Biochemist: How does a nanobody grip a surface that mixes acidic, polar and greasy side chains across strands and loops? Our target is the sigma 54 modulation protein/ribosomal protein S30EA from Ferrimonas, possibly just one domain of it.

Target: MRIEITSKPVSVTDSIRHRVHAKFDKLARHDVPLLNPHVMIDKEGQEYQVEATVAVPSGQLVATGQHQDMHVAINQMGQKLERQLVKLAAKETARRHDRTNQVAAEADEAIEAAEDAA

Starting nanobody: QVQLQESGGGLVQPGGSLRLSCSASGSSFIPFLMGWYRQALGKQRELVANINTSGSPGYIDSVKGRFTISRDNAKNMVYLQMNSLKPEDTAVYFCNAFNPRGSFRRPRGKYWGQGTQVTVSS

Computed backbone of the complex, before any changes:
Amino acid sequence: MRIEITSKPVSVTDSIRHRVHAKFDKLARHDVPLLNPHVMIDKEGQEYQVEATVAVPSGQLVATGQHQDMHVAINQMGQKLERQLVKLAAKETARRHDRTNQVAAEADEAIEAAEDAA
Amino acid sequence: QVQLQESGGGLVQPGGSLRLSCSASGSSFIPFLMGWYRQALGKQRELVANINTSGSPGYIDSVKGRFTISRDNAKNMVYLQMNSLKPEDTAVYFCNAFNPRGSFRRPRGKYWGQGTQVTVSS
């Protein structure tokens, strides 16, 4: 999976690339198409902020991690994004059995997930 | 608040082209993820294309090679050039903007346009 990684405060090392790719490889196992994933790394004070964005059929998702250890911040981001995808995948499975209101429910779920990531 | 306005939809014959535009008022697009979605009558809304803040585009397989998303940050515009249109491309097309930075709480972070109809029919 191709992942764009942008970092203002530091160069993106091979270690950082590998950890980000490993997280997204795990995320790709969920039954939700992922489009154009982008990871942004920034630093505020003593802490790194790692933000992932990705497009899914119901909208665009964001997840963030924040920690003084970069790898912990990446793990936090990955866990938050995984929770959103698990929730969307569960809705997709239920919807395959002809539920006319599923489009509206998916939009509402995506909005809630984005706010939880904040 | 950001408001999105789509334009450029219409009726076109198979094999034709249309260019959709999305303009924003109220804020710069520069911090925003932009995308195009579509919803055909009686079907679920689907992603078509997105473009991140650095200008990197992504497309679903069914439109690759036919559709091109682009952005002009100076004009606060996002475009979808649609070529080689097919009847299955018939849908309402929505522009989507999403603010992914530390301003997530302002004002919920997502914005949708009203949609513009694209109809591909002989």
């Amino acid at each position: 999976m191709r992942i764009e990684i942008t970092s203002k405060p530091v160069s993106v090392t091979d270690s950082i690339r590998h950890r980000v790719h490993a997280k997204f490889d795990k995320l790709a196992r969920h039954d939700v198409p992922l489009l154009n994933p982008h990871v942004m790394i920034d630093k505020e004070g003593q802490e790194y902020q790692v933000e992932a964005t990705v497009a899914v059929p119901s909208g665009q998702l964001v997840a963030t991690g924040q920690h003084q250890d970069m790898h912990v911040a990446i793990n936090q981001m990955g866990q938050k994004l995984e929770r959103q995808l698990v929730k969307l995948a569960a809705k997709e499975t239920a919807r395959r059995h002809d539920r006319t209101n599923q489009v509206a429910a998916e939009a509402d779920e995506a909005i809630e997930a984005a706010e939880d990531a904040a | 608040q950001v408001q999105l306005q789509e334009s450029g939809g219409g009726l076109v014959q198979p094999g034709g082209s249309l260019r959709l535009s999305c303009s924003a008022s109220g804020s710069s697009f520069i911090p925003f993820l932009m995308g195009w979605y579509r919803q055909a009558l009686g079907k679920q809304r689907e992603l078509v294309a997105n473009i991140n803040t650095s200008g990197s585009p992504g497309y679903i397989d069914s439109v690759k090679g036919r559709f091109t998303i682009s952005r002009d940050n100076a004009k606060n515009m996002v475009y979808l050039q649609m070529n080689s249109l097919k009847p299955e491309d018939t849908a309402v097309y929505f522009c989507n903007a999403f603010n992914p930075r530390g301003s997530f709480r302002r004002p919920r972070g997502k914005y949708w346009g009203q949609g513009t109809q694209v109809t591909v029919s002989s």

Structural biologist: It must satisfy polar groups while burying the greasy ones. All structures and outcomes here are model predictions, untested by experiment. Numbering runs sequentially along each chain, with no antibody scheme. Each mutant is compared with the template, the best design so far.

Biochemist: What does S54G do in CDR2?

Structural biologist: It underperforms in silico. The serine hydrogen-bonds to target E4, and with glycine no reliable pose emerges. That hydroxyl may help anchor the starting arrangement.

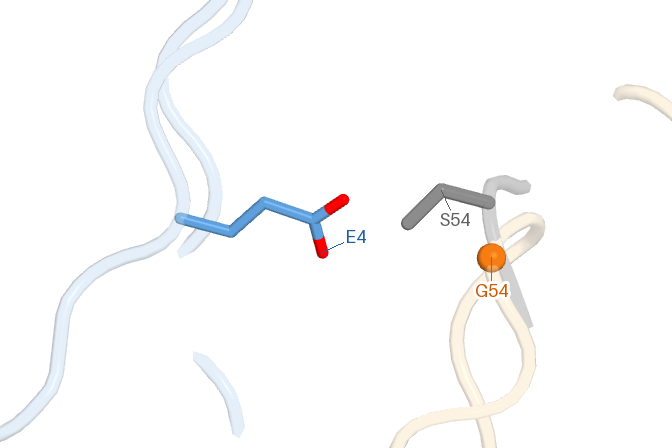
S54G near target E4, with the old side chain gray, the new one orange and target residues blue. Dashes in these pictures mark polar contacts in a single prediction; the text goes by what most predictions agree on, which may be fewer bonds.

Biochemist: And M34S, in CDR1?

Structural biologist: Predicted affinity is about unchanged, so the template stays. Methionine only grazes target Q60, and serine makes no lasting contact. Gains and losses elsewhere may cancel: binder F32 finds target H38, for example, while binder S56 releases target E4.

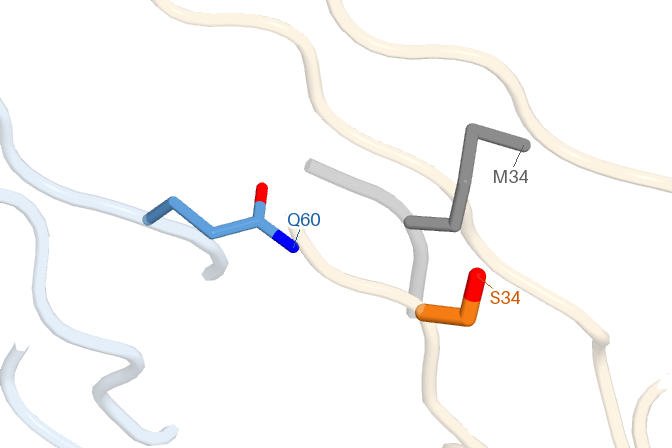
M34S beside target Q60.

Biochemist: What about L33I+F98Y, in CDR1 and CDR3?

Structural biologist: The pair is expected to reduce affinity. Binder L33 rests against target T53 and Q60, and binder F98 against target Q60, L61 and V62. The mutant cannot be placed with confidence. Either the altered branching or the added hydroxyl could disturb this shared patch.

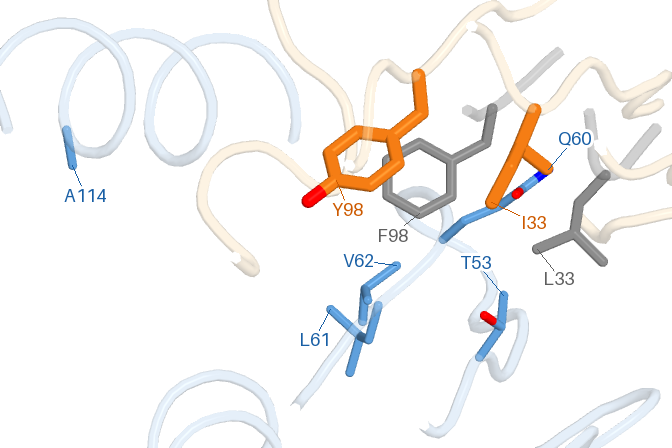
L33I+F98Y with target T53, Q60, L61 and V62.

Biochemist: Take S56I+N99T+G102S+R106E, spanning CDR2 and CDR3.

Structural biologist: This mutant outperforms in silico and becomes the template. Position 56 trades its hydrogen bond to target E4 for packing against target R2, whose long aliphatic stem could suit isoleucine, and keeps its backbone bond to target N36. In CDR3, S102 brushes target T6, K8 and M40, while 99 and 106 remain unengaged. The pose shifts, and framework L47 gains a backbone-to-backbone hydrogen bond with target P57. No single edit can take the credit.

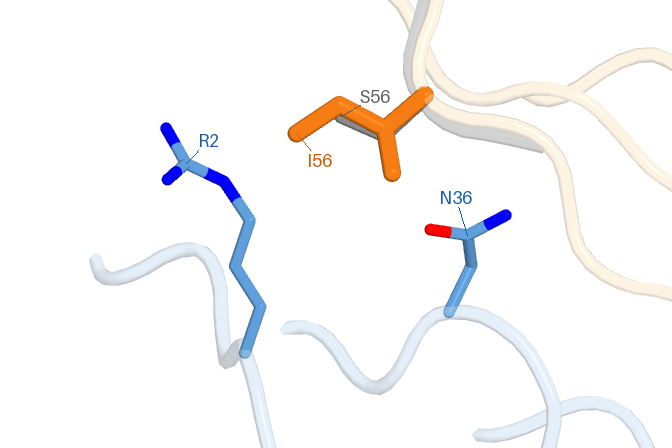
S56I near target R2 and N36, with the old binder laid onto the new pose.

Biochemist: How does N52D+I56P+P57K+S103I fare?

Structural biologist: It is expected to reduce affinity sharply, and it has no dependable pose. In the template's CDR2, N52 and the I56 backbone hydrogen-bond to target N36, which binder P57 skims. In CDR3, S103 grazes target M40 and D42. Aspartate lacks asparagine's donor group and proline lacks a backbone NH, so disrupted bonding around target N36 is plausible.

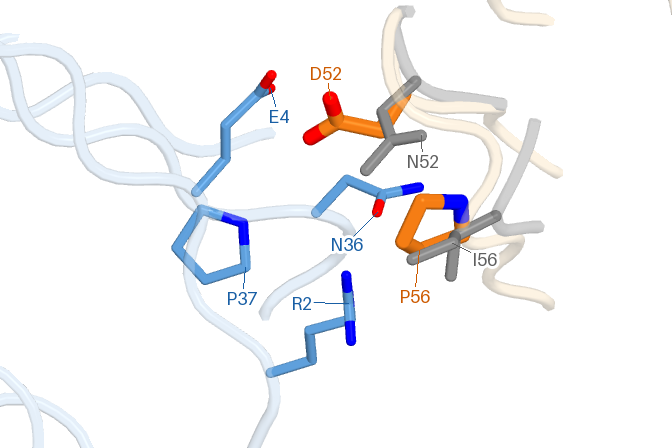
N52D and I56P near target R2, E4, N36 and P37, with the mutant laid onto the earlier pose.

Biochemist: And G58P alone, in CDR2?

Structural biologist: It underperforms badly in silico. Glycine lies lightly against target L35 and N36. Proline presses on L35, but binder N50 loses its bond to that residue's backbone, and binder L47 leaves target A55 and V56. The ring may crowd out more useful contacts.

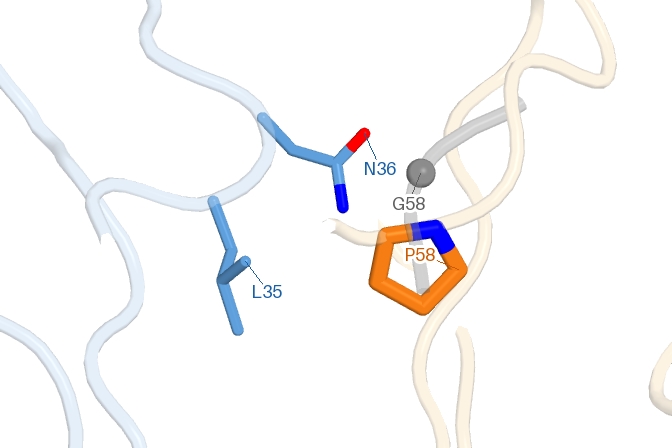
G58P beside target L35 and N36.

Biochemist: What happens with N50L+N96R+S103W+F104L?

Structural biologist: Affinity is expected to fall steeply, and the binder's placement becomes uncertain. In CDR2, N50 had hydrogen-bonded to target N36 and the L35 backbone, which a leucine side chain cannot do. In CDR3, N96 had bonded to target Q60, S103 had skimmed target M40 and D42, and F104 had covered target M40, Q49 and E51. With so much disturbed, the blame cannot be divided.

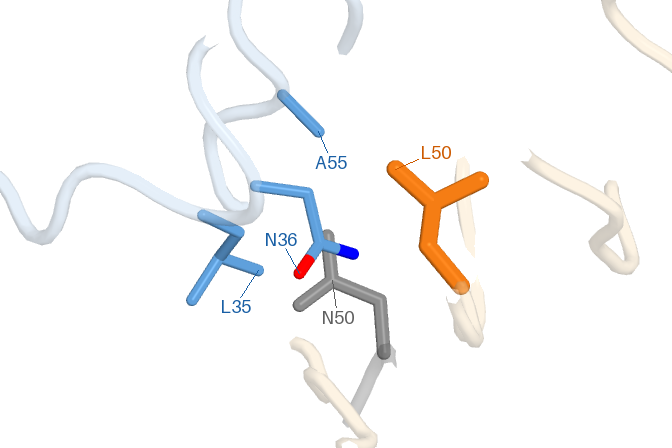
N50L with target L35, N36 and A55.

Biochemist: Suppose CDR3 gets R101A+F104N.

Structural biologist: That underperforms in silico. Binder R101 loses its salt bridge to target E51, and position 104 gives up both its aromatic packing and its backbone bond to target D42. Neither replacement holds a contact, and new CDR2 bonds to target E4 apparently fail to compensate.

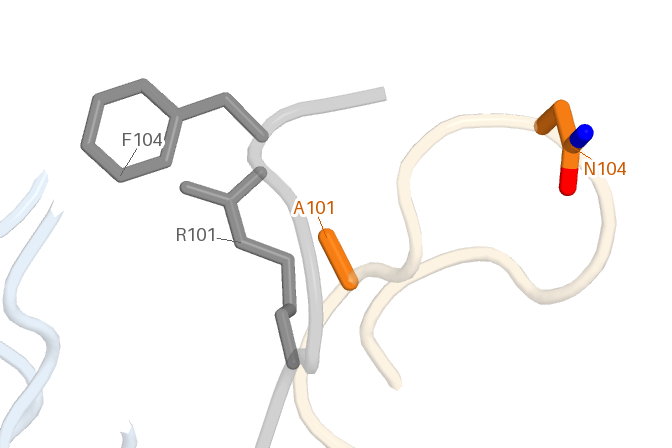
R101A+F104N, with the old binder laid onto the new pose and no target residue close enough to draw.

Biochemist: What about F29S+T53D, in CDR1 and CDR2?

Structural biologist: It is expected to enhance affinity, and both edits carry forward. Position 29 has no stable target contact either way, and binder 53 loses its hydrogen bond to target E4. Meanwhile binder F32 settles against E4, and binder R101 against target M40. Any benefit seems indirect, since the edited residues' own contacts don't explain it.

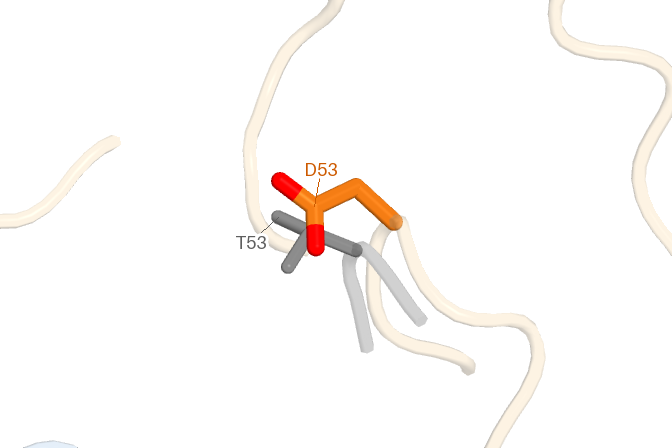
T53D, with the old binder laid onto the new pose and no target residue close enough to draw.

Biochemist: What does S54G do on this template?

Structural biologist: It performs about the same in silico and is not kept. Neither serine nor glycine engages the target now. The earlier penalty probably reflected a bond to target E4 that this template lacks.

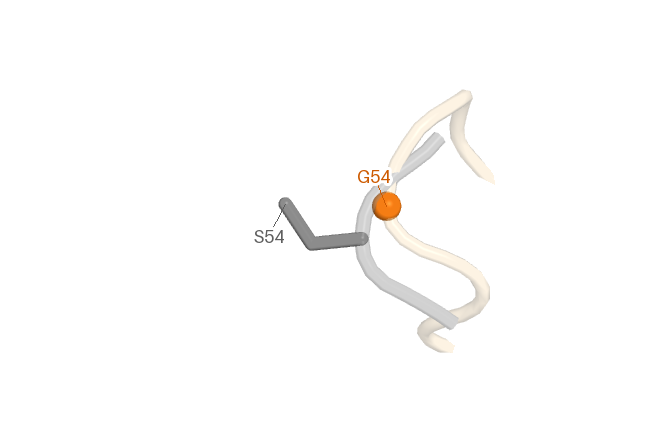
S54G, with no target residue close enough to draw.

Biochemist: And G58L+S103G, in CDR2 and CDR3?

Structural biologist: The combination is expected to reduce affinity greatly. Leucine lodges against target P33, L35 and P57, the pose moves, and binder L47 loses its packing on target L35 and A55 and its bond to target P57. Position 103 still grazes target M40 and D42. Given the proline result, I suspect crowding at 58.

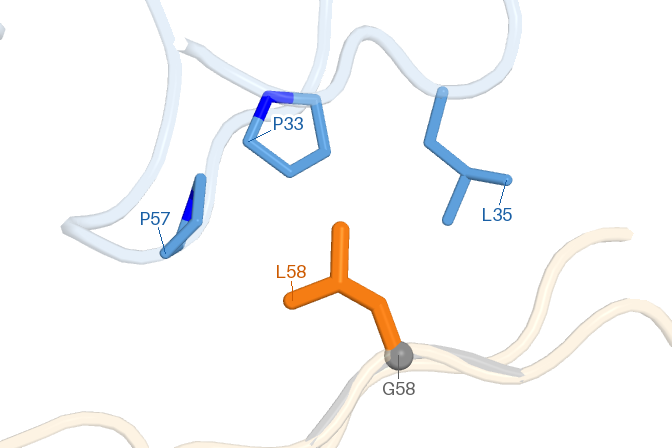
G58L among target P33, L35 and P57, with the old binder laid onto the new pose.

Biochemist: How about L33N+N52I+G58S+K110G, across all three CDRs?

Structural biologist: It underperforms by a wide margin in silico. Binder 33 loosens its hold on target N36, and I52 lies against target E4 and N36 without asparagine's hydrogen bond. Position 110 loses a faint touch on target Q60. Serine 58 contacts target L35 and bonds to N36, but binder N50 and I56 lose their hydrogen bonds to that loop. One new bond seems a poor exchange for a network.

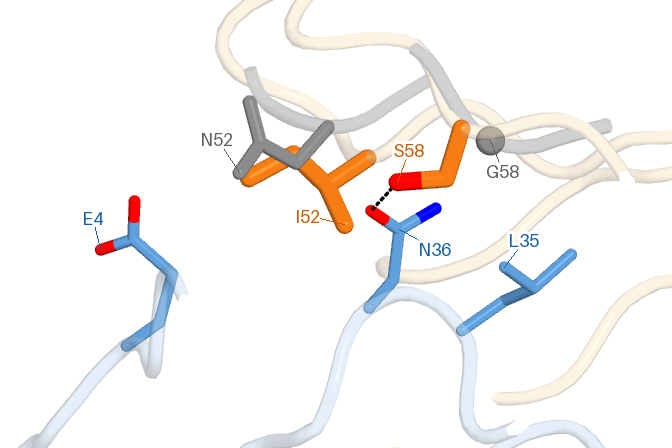
N52I and G58S near target E4, L35 and N36.

Biochemist: What of K110N by itself, in CDR3?

Structural biologist: It outperforms in silico, giving a new template. Lysine only brushes target Q60, and asparagine has no persistent contact, so the contacts leave this gain unexplained.

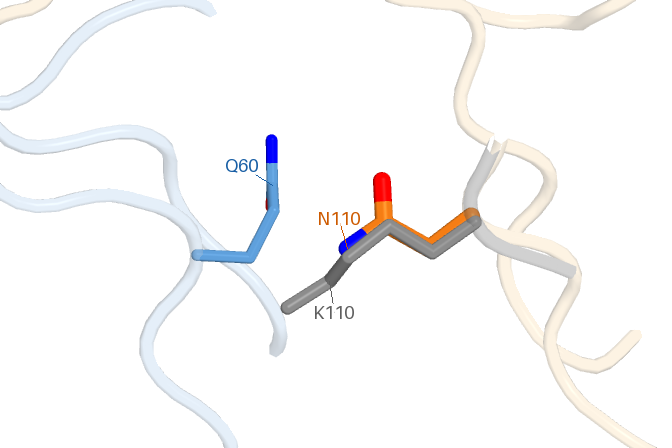
K110N near target Q60.

Biochemist: And I56L+F98S, in CDR2 and CDR3?

Structural biologist: Together they are expected to reduce affinity. Leucine preserves isoleucine's contacts with target R2 and N36. Serine replaces the ring's packing against target T53 and Q60 with a hydrogen bond to Q60, and binder R101 slips off target M40. The missing ring is the likelier cause, though it isn't isolated.

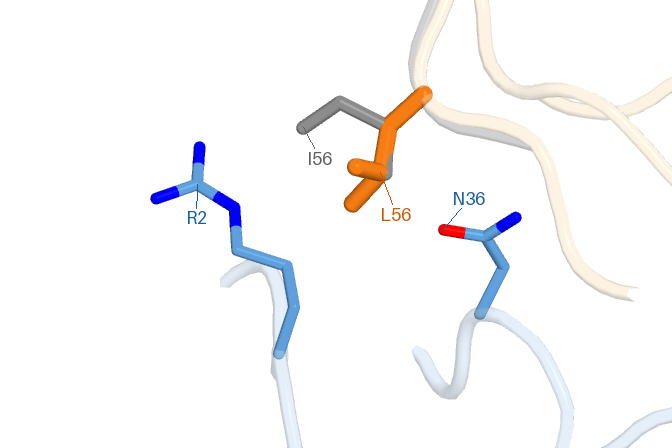
I56L near target R2 and N36, with the old binder laid onto the new pose.

Biochemist: What does F32N+S54G+R105G+R108S do?

Structural biologist: It underperforms severely in silico. In CDR1, F32 had rested on target E4 and H38, whereas asparagine scarcely reaches E4. In CDR3, R105 loses its salt bridge to target E44, and R108 its bridge to target E51 and its contact with V62. Binder D53 also ends up near target E4, where like charges may repel. Position 54 stays unengaged and looks least responsible.

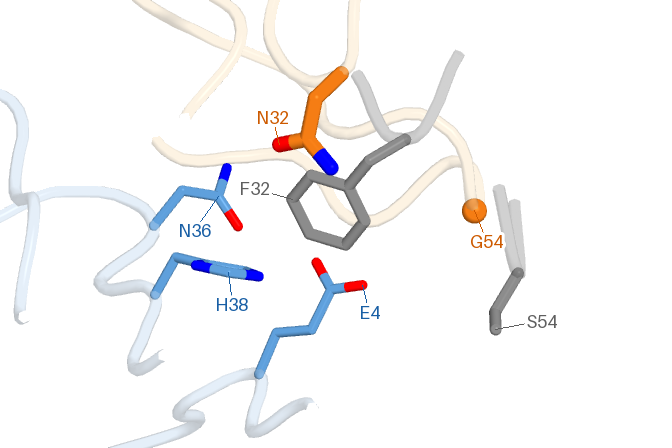
F32N and S54G near target E4, N36 and H38.

Biochemist: And L33S+P57A+F98Y+R108S, again in all three CDRs?

Structural biologist: A large drop in affinity is expected, with no trustworthy pose. In the template, L33 leans on target N36, binder P57 skims it, F98 covers target T53 and Q60, and R108 pairs with target E51. Both mutants combining F98Y with an edit at 33 lose a clear pose, so those effects cannot be separated.

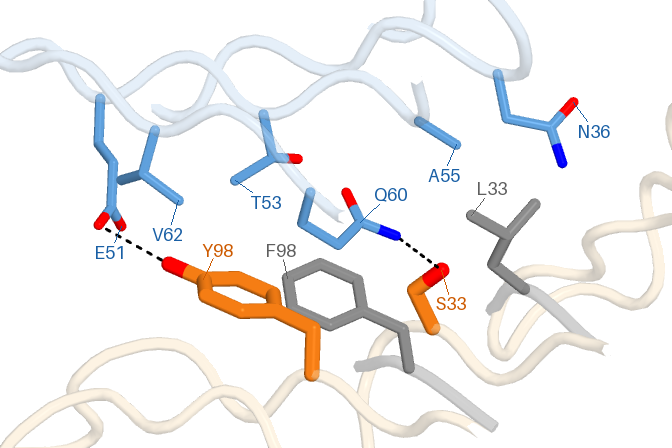
L33S and F98Y with target N36, E51, T53, A55, Q60 and V62.

Biochemist: What about N50D+R105Y, in CDR2 and CDR3?

Structural biologist: This mutant underperforms in silico. Aspartate still bonds to target N36 but loses the bond to the target L35 backbone, perhaps because it cannot donate one. Tyrosine touches and hydrogen-bonds to target E44, without arginine's charge pairing. Either change could contribute.

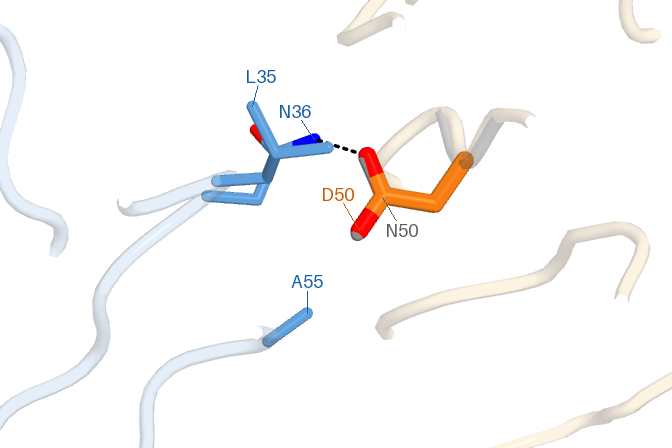
N50D near target L35, N36 and A55, with the old binder laid onto the new pose.

Biochemist: Which design comes out best?

Structural biologist: The one carrying F29S+T53D+S56I+N99T+G102S+R106E+K110N. It far outperforms the start in silico, and its interface is confidently predicted.

Final nanobody: QVQLQESGGGLVQPGGSLRLSCSASGSSSIPFLMGWYRQALGKQRELVANINDSGIPGYIDSVKGRFTISRDNAKNMVYLQMNSLKPEDTAVYFCNAFTPRSSFREPRGNYWGQGTQVTVSS

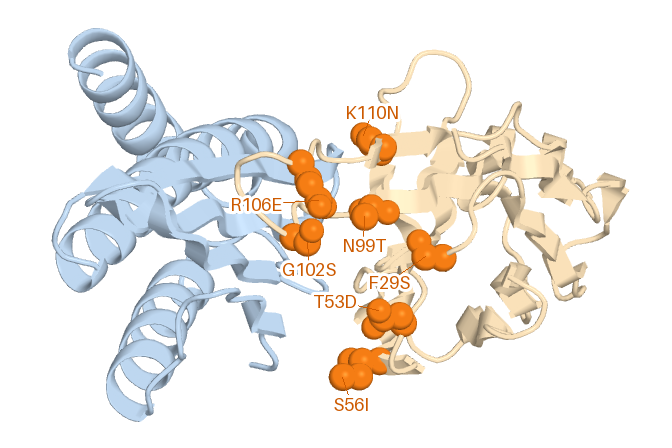
The final complex, with the target pale blue, the binder pale orange and side chains that differ from the start as orange spheres.

Biochemist: So what does this target want from a binder?

Structural biologist: The predictions favor neutral amides at binder 50 and 52 to hydrogen-bond with the target's L35 and N36 loop, with L33 alongside and an aliphatic residue at 56 against target R2. Glycine at 58 appears to leave room for framework L47 to meet target L35 and the stretch from A55 to P57. Across the strands, they favor phenylalanines: binder 32 on target E4 and H38, 98 on target T53 and Q60, and 104 on target M40, Q49 and T64. Arginines at binder 101 and 108 pair with target E51, and another at 105 with target E44.

Much of this rests on combined edits, but the models argue against adding a side chain at 58, replacing those amides, shrinking the aromatic residues or removing the arginines that face the target's glutamates.